The target is the bacterial DNA mismatch endonuclease Vsr.

Target sequence: MRRHRGDIMSPEKRSYVMSRIRGKDTGPERAVSEALMSRGWEFETHAKDLPGRPDILFRTSMVAVFIDGDFWHGWRFPVWRDKLSEAWEAKIEANRQRDARNFRKLRRSGWTVIRLWEHQVLQDLHNCIARIESLLPSRRSRRRIPRE

Starting binder: MKYTKEERDKLIKEIKEELVKEGLMSAEEFDKHVDKMLSHAKSGNSKKTIDAADKLTAAIAEKMMDKVDPDGFKNTPFHSAGIKLAVAILKVQ

Predicted structure:
Amino acid sequence: MRRHRGDIMSPEKRSYVMSRIRGKDTGPERAVSEALMSRGWEFETHAKDLPGRPDILFRTSMVAVFIDGDFWHGWRFPVWRDKLSEAWEAKIEANRQRDARNFRKLRRSGWTVIRLWEHQVLQDLHNCIARIESLLPSRRSRRRIPRE
Amino acid sequence: MKYTKEERDKLIKEIKEELVKEGLMSAEEFDKHVDKMLSHAKSGNSKKTIDAADKLTAAIAEKMMDKVDPDGFKNTPFHSAGIKLAVAILKVQ
Repeated sequence: MRRHRGDIMSPEKRSYVMSRIRGKDTGPERAVSEALMSRGWEFETHAKDLPGRPDILFRTSMVAVFIDGDFWHGWRFPVWRDKLSEAWEAKIEANRQRDARNFRKLRRSGWTVIRLWEHQVLQDLHNCIARIESLLPSRRSRRRIPRE
Repeated sequence: MKYTKEERDKLIKEIKEELVKEGLMSAEEFDKHVDKMLSHAKSGNSKKTIDAADKLTAAIAEKMMDKVDPDGFKNTPFHSAGIKLAVAILKVQ
């Protein structure tokens, strides 16, 4: 199991503004992974061998978790798509269609796919963790037996 | 995450100042976006508050088309600014 590495920061000015926006929180992906680790779960991050490269992966349980930004992945896109030029609208729509294809491929391969939107993680992390945990074995059965 | 009213107002002010400084949005246009978020939050409509955040982000993305490509926009602090504002507004203690 590994922690996700942070992104390489842009110029220092942009880095300062980003730190103010984040405030006392971590990014949504880090918040979810840290909460899962603190609860004793083991998982992979950024699994590159699977369609869509799930942000969090429970390989034994076959649960793939995507933590998606609302703008990039089009949360309720029909409501606000008219605010975009054709170029941006096409970009977001292509992302939505690619997501649907990737989720379908994963599900056909036996994966349970759960998507957590950025706003959902920021508003109610505990609910997001509960949703993930509802797809995993009970706490007793998830613990590793130490090697004798 | 929880926000005090002071923390929320500070976040609003800082994002406004940066967007205006970078020429990405006028102060008047920004205030209109935030007023919509505040109005929807007061009426208990968190979905419309998030929608308004996405509309703010869309407006920023349009202004940034001349400066960065889509992947470059994703690396700026602005791609998630609207959502963070909406959450701060919704979660004020």

All structures here are predicted, and every binding outcome is computed from them rather than measured.

## Round 1: Pro77→Tyr

The starting binder serves as the working design, and its Pro77, in helix 5, rests against the target's Arg14, Val17 and Met18. With Pro77→Tyr, the binder is predicted to bind far worse. No reliable pose emerges, possibly because tyrosine is too large for the place that the compact proline ring occupies. The substitution is dropped.

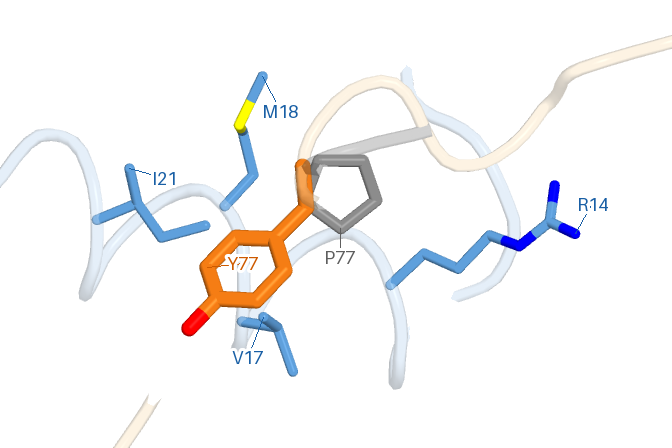
Pro77→Tyr is laid onto the earlier pose, with the old side chain gray, the new one orange and target Arg14, Val17, Met18 and Ile21 blue. Each close-up shows one of several predicted models, with close polar atoms joined by dashes; the text follows the consensus of the predictions, so the two can differ.

## Round 2: Ala61→Met/His79→Trp

Binder Ala61, in helix 3, lies against target Phe71 and Trp88, with a backbone hydrogen bond to the latter; His79, in helix 5, only grazes Phe71. For Ala61→Met/His79→Trp, the predicted verdict is strongly unfavorable. The new contacts are uncertain, but either larger side chain could crowd this aromatic patch. Neither is kept.

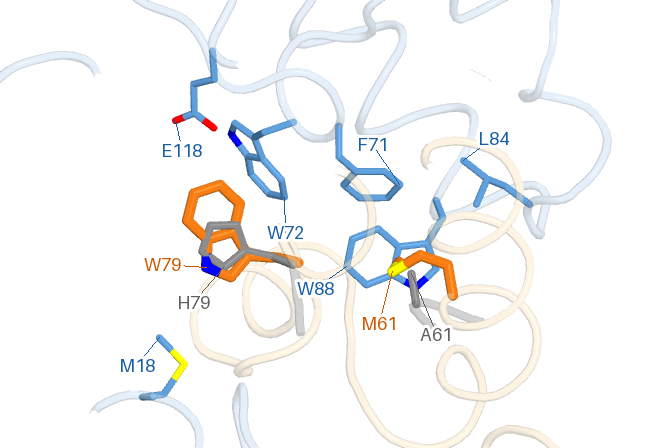
Ala61→Met/His79→Trp is shown with target Met18, Phe71, Trp72, Leu84, Trp88 and Glu118.

## Round 3: Leu90→His

Leu90, in the binder's helix 5, makes only glancing contact with target Gln123. Predicted affinity for Leu90→His is severely compromised, and leucine stays. The complex cannot be modelled with confidence, and so marginal a contact does not explain the loss.

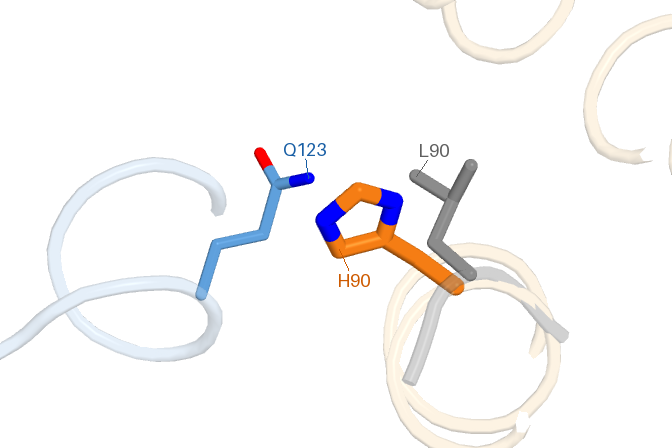
Leu90→His is laid onto the earlier pose beside target Gln123.

## Round 4: Thr57→Ile

Thr57, in the binder's helix 3, sits against target Phe71. Following Thr57→Ile, the target is expected to be bound far more weakly than by the working design, which stands. No dependable pose is found. Isoleucine ordinarily suits an aromatic neighbor, so its extra bulk or the missing hydroxyl may be the difficulty.

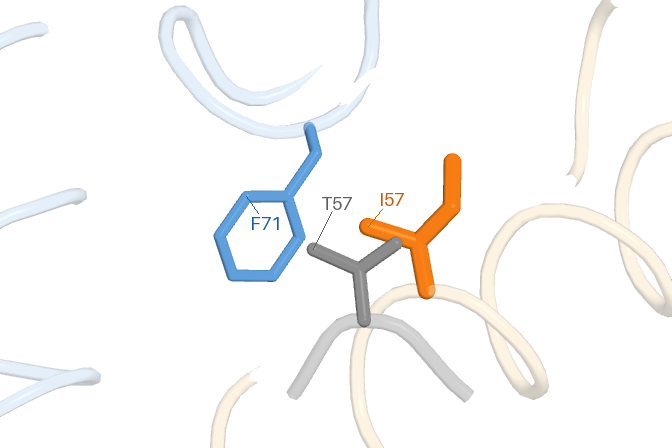
Thr57→Ile is shown beside target Phe71.

## Round 5: Asp51→Tyr/Lys91→Met

Binder Asp51, in helix 3, forms a salt bridge with target Arg76 and touches Val79. Binder Lys91, in helix 5, hydrogen-bonds to the target backbone at Leu122 and Gln123. In the predictions, Asp51→Tyr/Lys91→Met appears to weaken binding greatly and leaves the pose unresolved. Tyrosine cannot form the salt bridge, nor methionine donate the hydrogen bonds, so either could be responsible. Both are discarded.

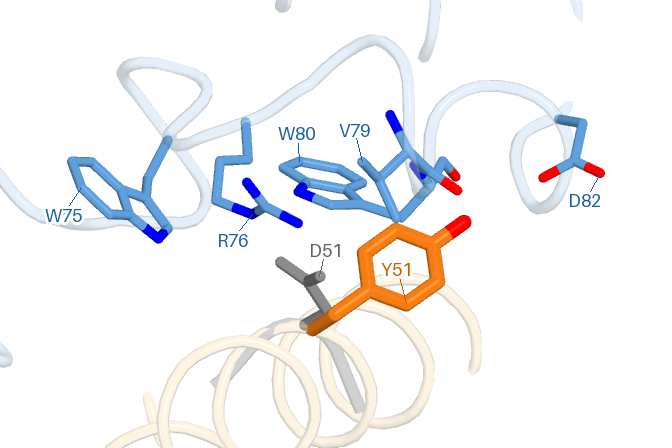
Asp51→Tyr is overlaid on the earlier pose near target Trp75, Arg76, Val79 and Trp80.

## Round 6: Glu62→Ile/Leu90→Thr

Binder Glu62, in helix 3, lies against Leu84 and Ser85 in a target loop, hydrogen-bonding to the serine's backbone and side chain. Binder Leu90 skims target Gln123. The computed verdict on Glu62→Ile/Leu90→Thr is strongly unfavorable, and the pair is dropped. No trustworthy pose results. Isolated from water without a polar partner, the serine might sit poorly against isoleucine, though the change at 90 may also contribute.

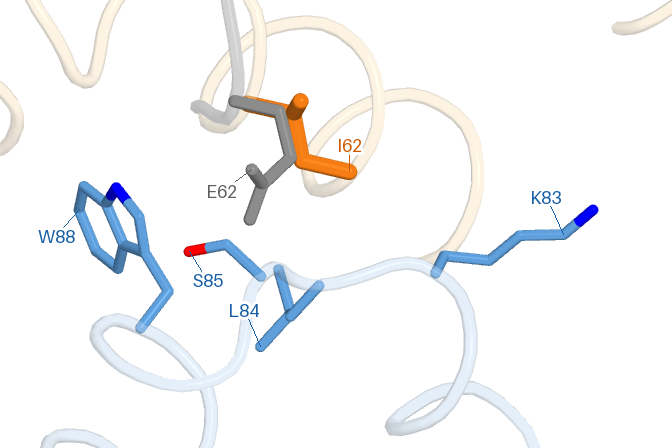
Glu62→Ile is shown with target Lys83, Leu84, Ser85 and Trp88.

## Round 7: Lys21→Gln/Ala61→Phe

Binder Lys21, in helix 1, has no consistent partner, whereas Ala61 meets target Phe71 and Trp88. Modelled affinity for Lys21→Gln/Ala61→Phe is greatly reduced, with no secure placement, and neither is retained. As with methionine earlier, position 61 may lack room for a large side chain, although neither round isolates it.

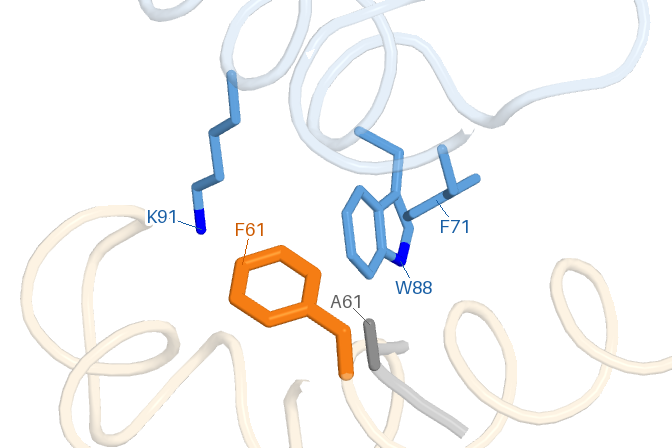
Ala61→Phe is shown with target Phe71, Trp88 and Lys91.

## Round 8: Glu62→Asp/Asp71→Ser

Binder Glu62 hydrogen-bonds to target Ser85, and binder Asp71, in helix 4, brushes target Trp72. After Glu62→Asp/Asp71→Ser, the target is predicted to be held far less well than by the unchanged working design. The pose is uncertain. Aspartate keeps the charge but is a methylene shorter, so reach may matter at 62; an effect of Ser71 in the binder cannot be excluded.

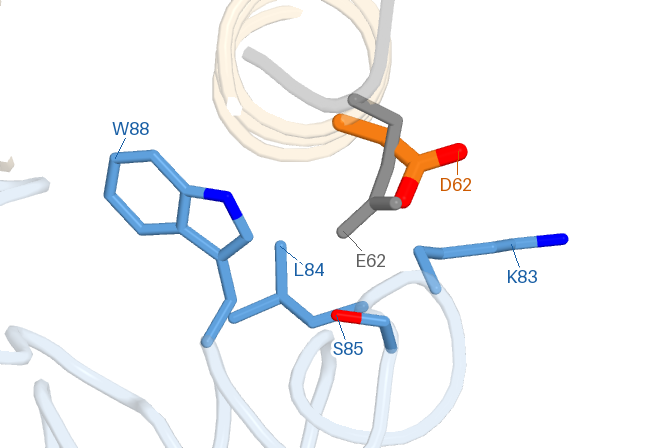
Glu62→Asp appears beside target Lys83, Leu84, Ser85 and Trp88.

## Round 9: Ile15→Thr/Glu62→Lys

Ile15, in the binder's helix 1, makes a nonpolar contact with target Ile21, while binder Glu62 engages the Ser85 loop. By computation, Ile15→Thr/Glu62→Lys appears to impair binding severely, and it is set aside. No convincing complex forms in the model. Threonine offers less hydrophobic surface and lysine cannot accept glutamate's hydrogen bonds; either might account for this.

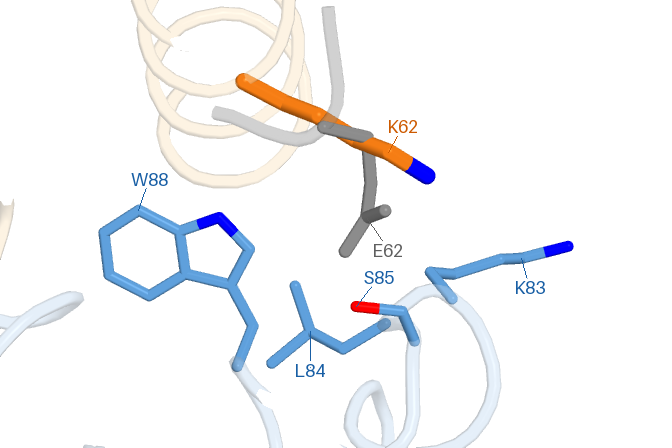
Glu62→Lys is laid onto the earlier pose with target Lys83, Leu84, Ser85 and Trp88.

## Round 10: Asp54→Phe/Pro77→Val

Binder Asp54, in helix 3, touches and hydrogen-bonds to target Trp80, but lies near the like charge of target Asp70. Binder Pro77 meets target Arg14, Val17 and Met18. The Asp54→Phe/Pro77→Val variant is predicted to bind worse and is not kept.

The binder shifts on the target. Phe54 lies against target Asp70, Trp75 and Trp80, while Val77 meets target Ile21 and shares a main-chain hydrogen bond with it. Binder Glu62 no longer rests on target Leu84. The new contacts apparently fail to repay those given up.

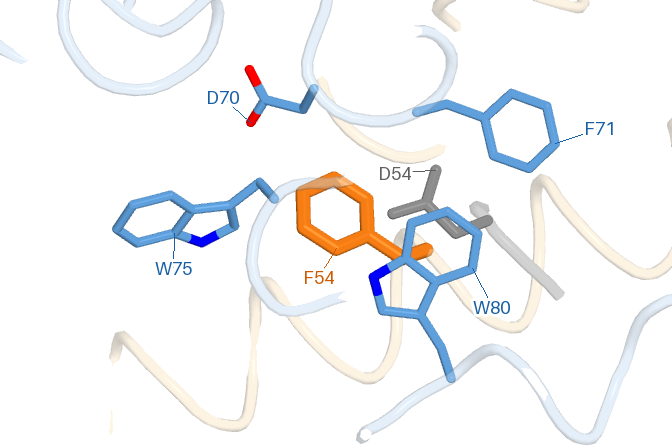
Asp54→Phe is shown with target Asp70, Phe71, Trp75 and Trp80.

## Round 11: Glu62→Asn/Val87→Arg

Binder Glu62 bonds to target Ser85, and Val87, in the binder's helix 5, nestles against target Leu122 and Gln123. For Glu62→Asn/Val87→Arg, the modelled verdict is strongly unfavorable, and both are dropped. With no reliable pose, the cause is conjectural: asparagine may fall short of the serine, or the long, charged arginine may fit poorly beside the leucine.

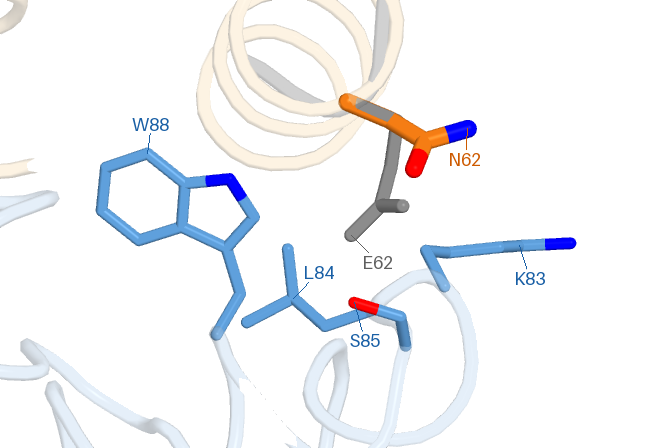
Glu62→Asn is overlaid on the earlier pose near target Lys83, Leu84, Ser85 and Trp88.

## Round 12: Asp54→Trp/Ala58→Tyr

Binder Asp54 contacts target Trp80, and Ala58, one helical turn along, touches target Leu84. Predicted affinity for Asp54→Trp/Ala58→Tyr is much diminished, so the working design stands. The placement is unresolved, but large rings on successive turns could hold helix 3 away from the target.

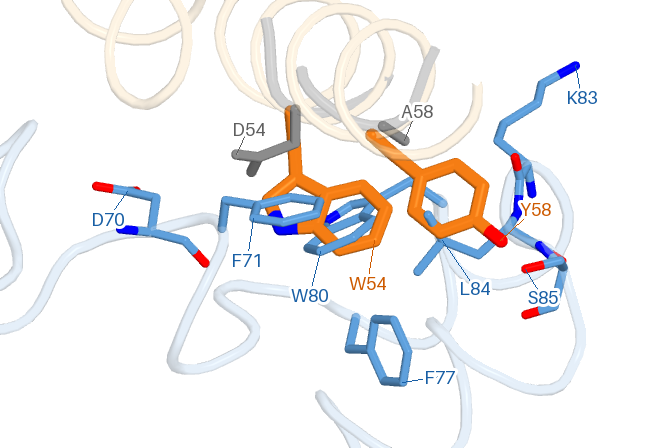
Asp54→Trp/Ala58→Tyr is laid onto the earlier pose among target Asp70, Phe71, Trp80, Lys83 and Leu84.

## Round 13: Ser46→Tyr/Lys91→Ala

Ser46, in the binder's helix 3, scarcely reaches target Gln123, while binder Lys91 bonds to the backbone there and at Leu122. Following Ser46→Tyr/Lys91→Ala, the target is expected to be bound less well than by the working design, and the pair is discarded. The new contacts cannot be assigned. Losing the lysine's hydrogen bonds would fit round 5 as well, but tyrosine's bulk is another possible cause.

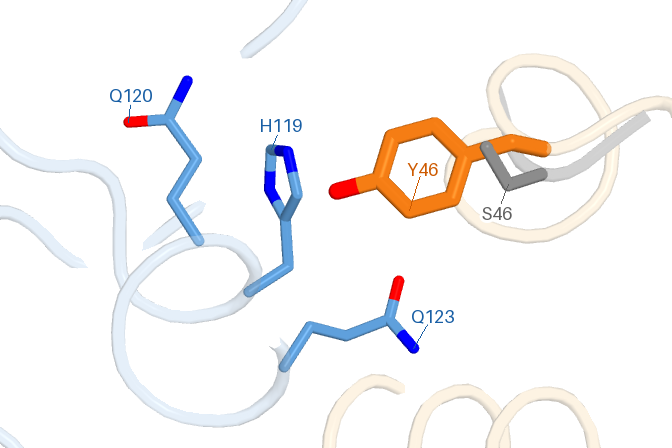
Ser46→Tyr is shown with target His119, Gln120 and Gln123.

## Round 14: Glu14→Arg/Ala58→Asp

Binder Glu14, in helix 1, lightly touches target Arg20, and binder Ala58 sits on target Leu84. In the model, Glu14→Arg/Ala58→Asp appears to compromise binding heavily and gives no dependable pose. Burying a carboxylate against leucine could be costly, as could bringing two arginines together. Neither substitution is carried forward.

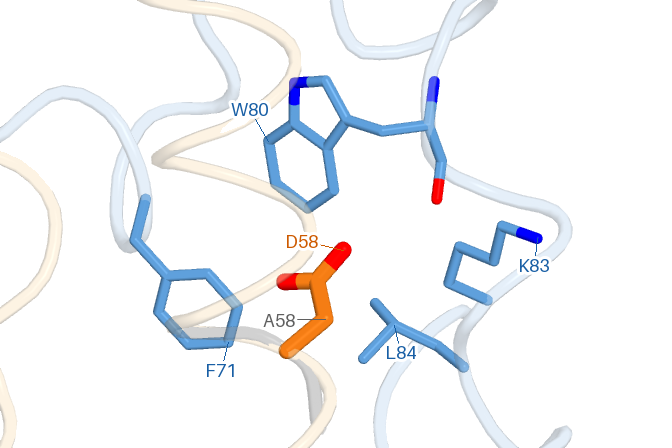
Ala58→Asp is overlaid on the earlier pose with target Phe71, Trp80, Lys83 and Leu84.

## Round 15: Asp54→Phe

Binder Asp54, hydrogen-bonded to target Trp80 and close to Asp70, now changes alone. The Asp54→Phe variant is predicted to bind worse, and aspartate remains.

The ring contacts target Asp70, Trp75 and Trp80, but the hydrogen bond is gone. Binder Lys55 also loses contact with target Trp80, and binder Ile83 with target Asp70. Removing the charge repulsion seems insufficient when the replacement is bulky and cannot hydrogen-bond.

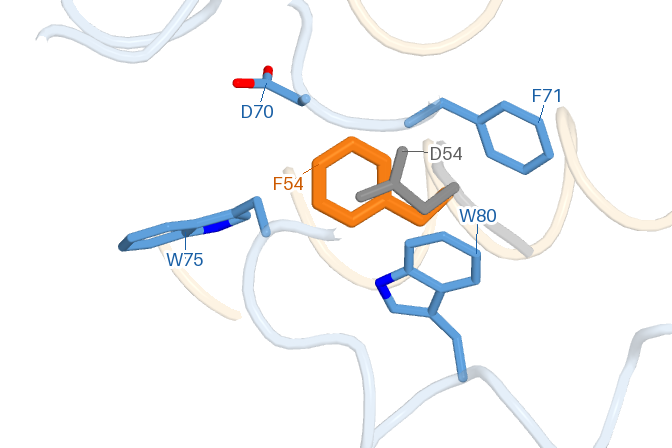
Asp54→Phe appears among target Asp70, Phe71, Trp75 and Trp80.

## Round 16: Met65→Lys

Met65, in the binder's helix 3, lies against target Trp88. For Met65→Lys, the predicted verdict is strongly favorable, and this variant becomes the working design.

Lys65 only grazes target Ser85 and Trp88, so direct contacts do not explain the gain. Lysine may suit a partly exposed position better than methionine, or may steady helix 3 through the binder's nearby acidic residues.

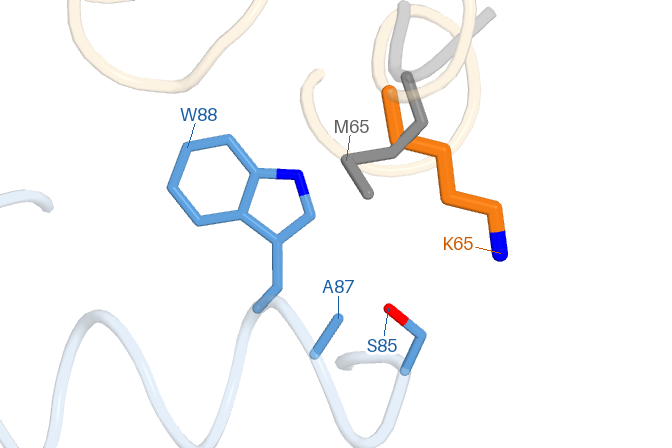
Met65→Lys is shown with target Ser85, Ala87 and Trp88.

## Round 17: Ala58→Gln/Glu62→Trp

In the working design, now carrying Lys65, Ala58 touches target Leu84 and Glu62 bonds to target Ser85. Computed affinity for Ala58→Gln/Glu62→Trp is sharply reduced, and the pair is dropped. No credible pose remains. Either larger residue could crowd the target loop, and tryptophan lacks the carboxylate that engages the serine.

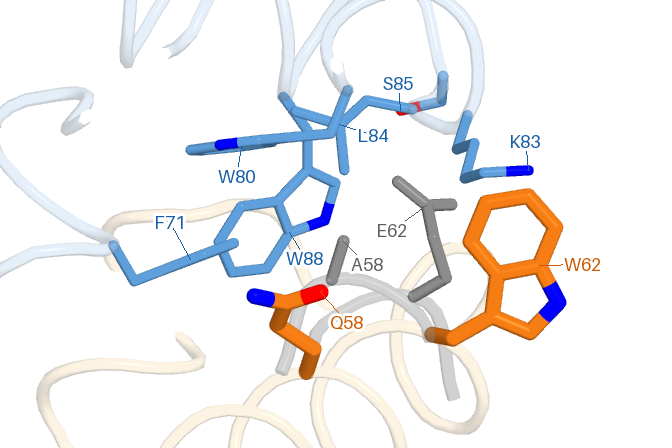
Ala58→Gln/Glu62→Trp is shown with target Phe71, Trp80, Lys83, Leu84, Ser85 and Trp88.

## Round 18: Asp54→Asn/Lys55→Glu

Binder Asp54 bonds to target Trp80 close to the negative Asp70, while binder Lys55 lies against target Trp80 and the positive Lys83. Following Asp54→Asn/Lys55→Glu, the target is predicted to be bound far better than by the working design, and both substitutions are kept.

Asn54 touches target Asp70, Phe71 and Trp80, and hydrogen-bonds to the Phe71 backbone instead of to Trp80. Glu55 retains only the contact with target Lys83. Asparagine plausibly relieves repulsion while preserving the size and polarity that phenylalanine and tryptophan do not. Glutamate may complement Lys83, although no salt bridge is seen. Neither substitution can be credited alone.

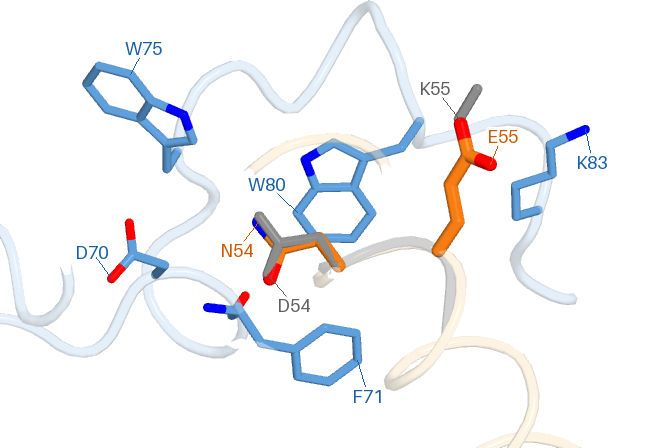
Asp54→Asn/Lys55→Glu is shown with the old binder laid onto the new pose, beside target Asp70, Phe71, Trp75, Trp80 and Lys83.

## What Vsr wants from a binder

The best design overall carries Asp54→Asn/Lys55→Glu/Met65→Lys. Its interface is modelled with confidence, and it is predicted to bind far better than the starting binder.

Final binder: MKYTKEERDKLIKEIKEELVKEGLMSAEEFDKHVDKMLSHAKSGNSKKTIDAANELTAAIAEKMKDKVDPDGFKNTPFHSAGIKLAVAILKVQ

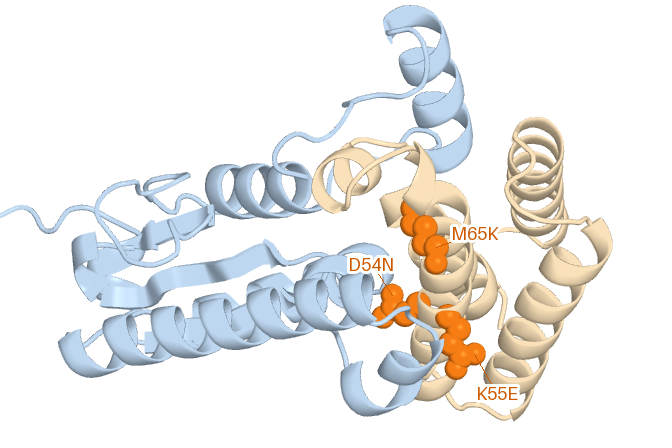
The whole final complex is shown with the target pale blue, the binder pale orange and the side chains that differ from the start as orange spheres.

The predictions favor a binder whose helix 3 presents compact side chains to the target's Phe71, Trp80, Leu84 and Trp88: a neutral amide at 54, threonine at 57, and alanine at 58 and 61. Around these they favor acidic residues, with Asp51 paired to target Arg76, Glu55 beside target Lys83 and a full-length Glu62 reaching target Ser85. Lysine is preferred to methionine at 65, for reasons the contacts leave open.

In helix 5, the favored design keeps Pro77 against target Arg14, Val17 and Met18, the nonpolar Ile83 and Val87 against target His119, and Lys91 bonded to the backbone of target Leu122. Binder Pro70 and Phe73 cover target Trp88, and helix 1 adds Leu11 against target Ile21 and a salt bridge from Glu22 to target Lys13. These last four binder positions, like Ile83, are untested.

The predictions argue against enlarging the closely fitted residues, removing the polar partners at 51, 62 and 91, or assuming that a peripheral residue such as Leu90 is free to change. Much of this evidence comes from paired substitutions, so it is firmest at binder positions 54, 57, 65, 77 and 90, each of which is also changed alone.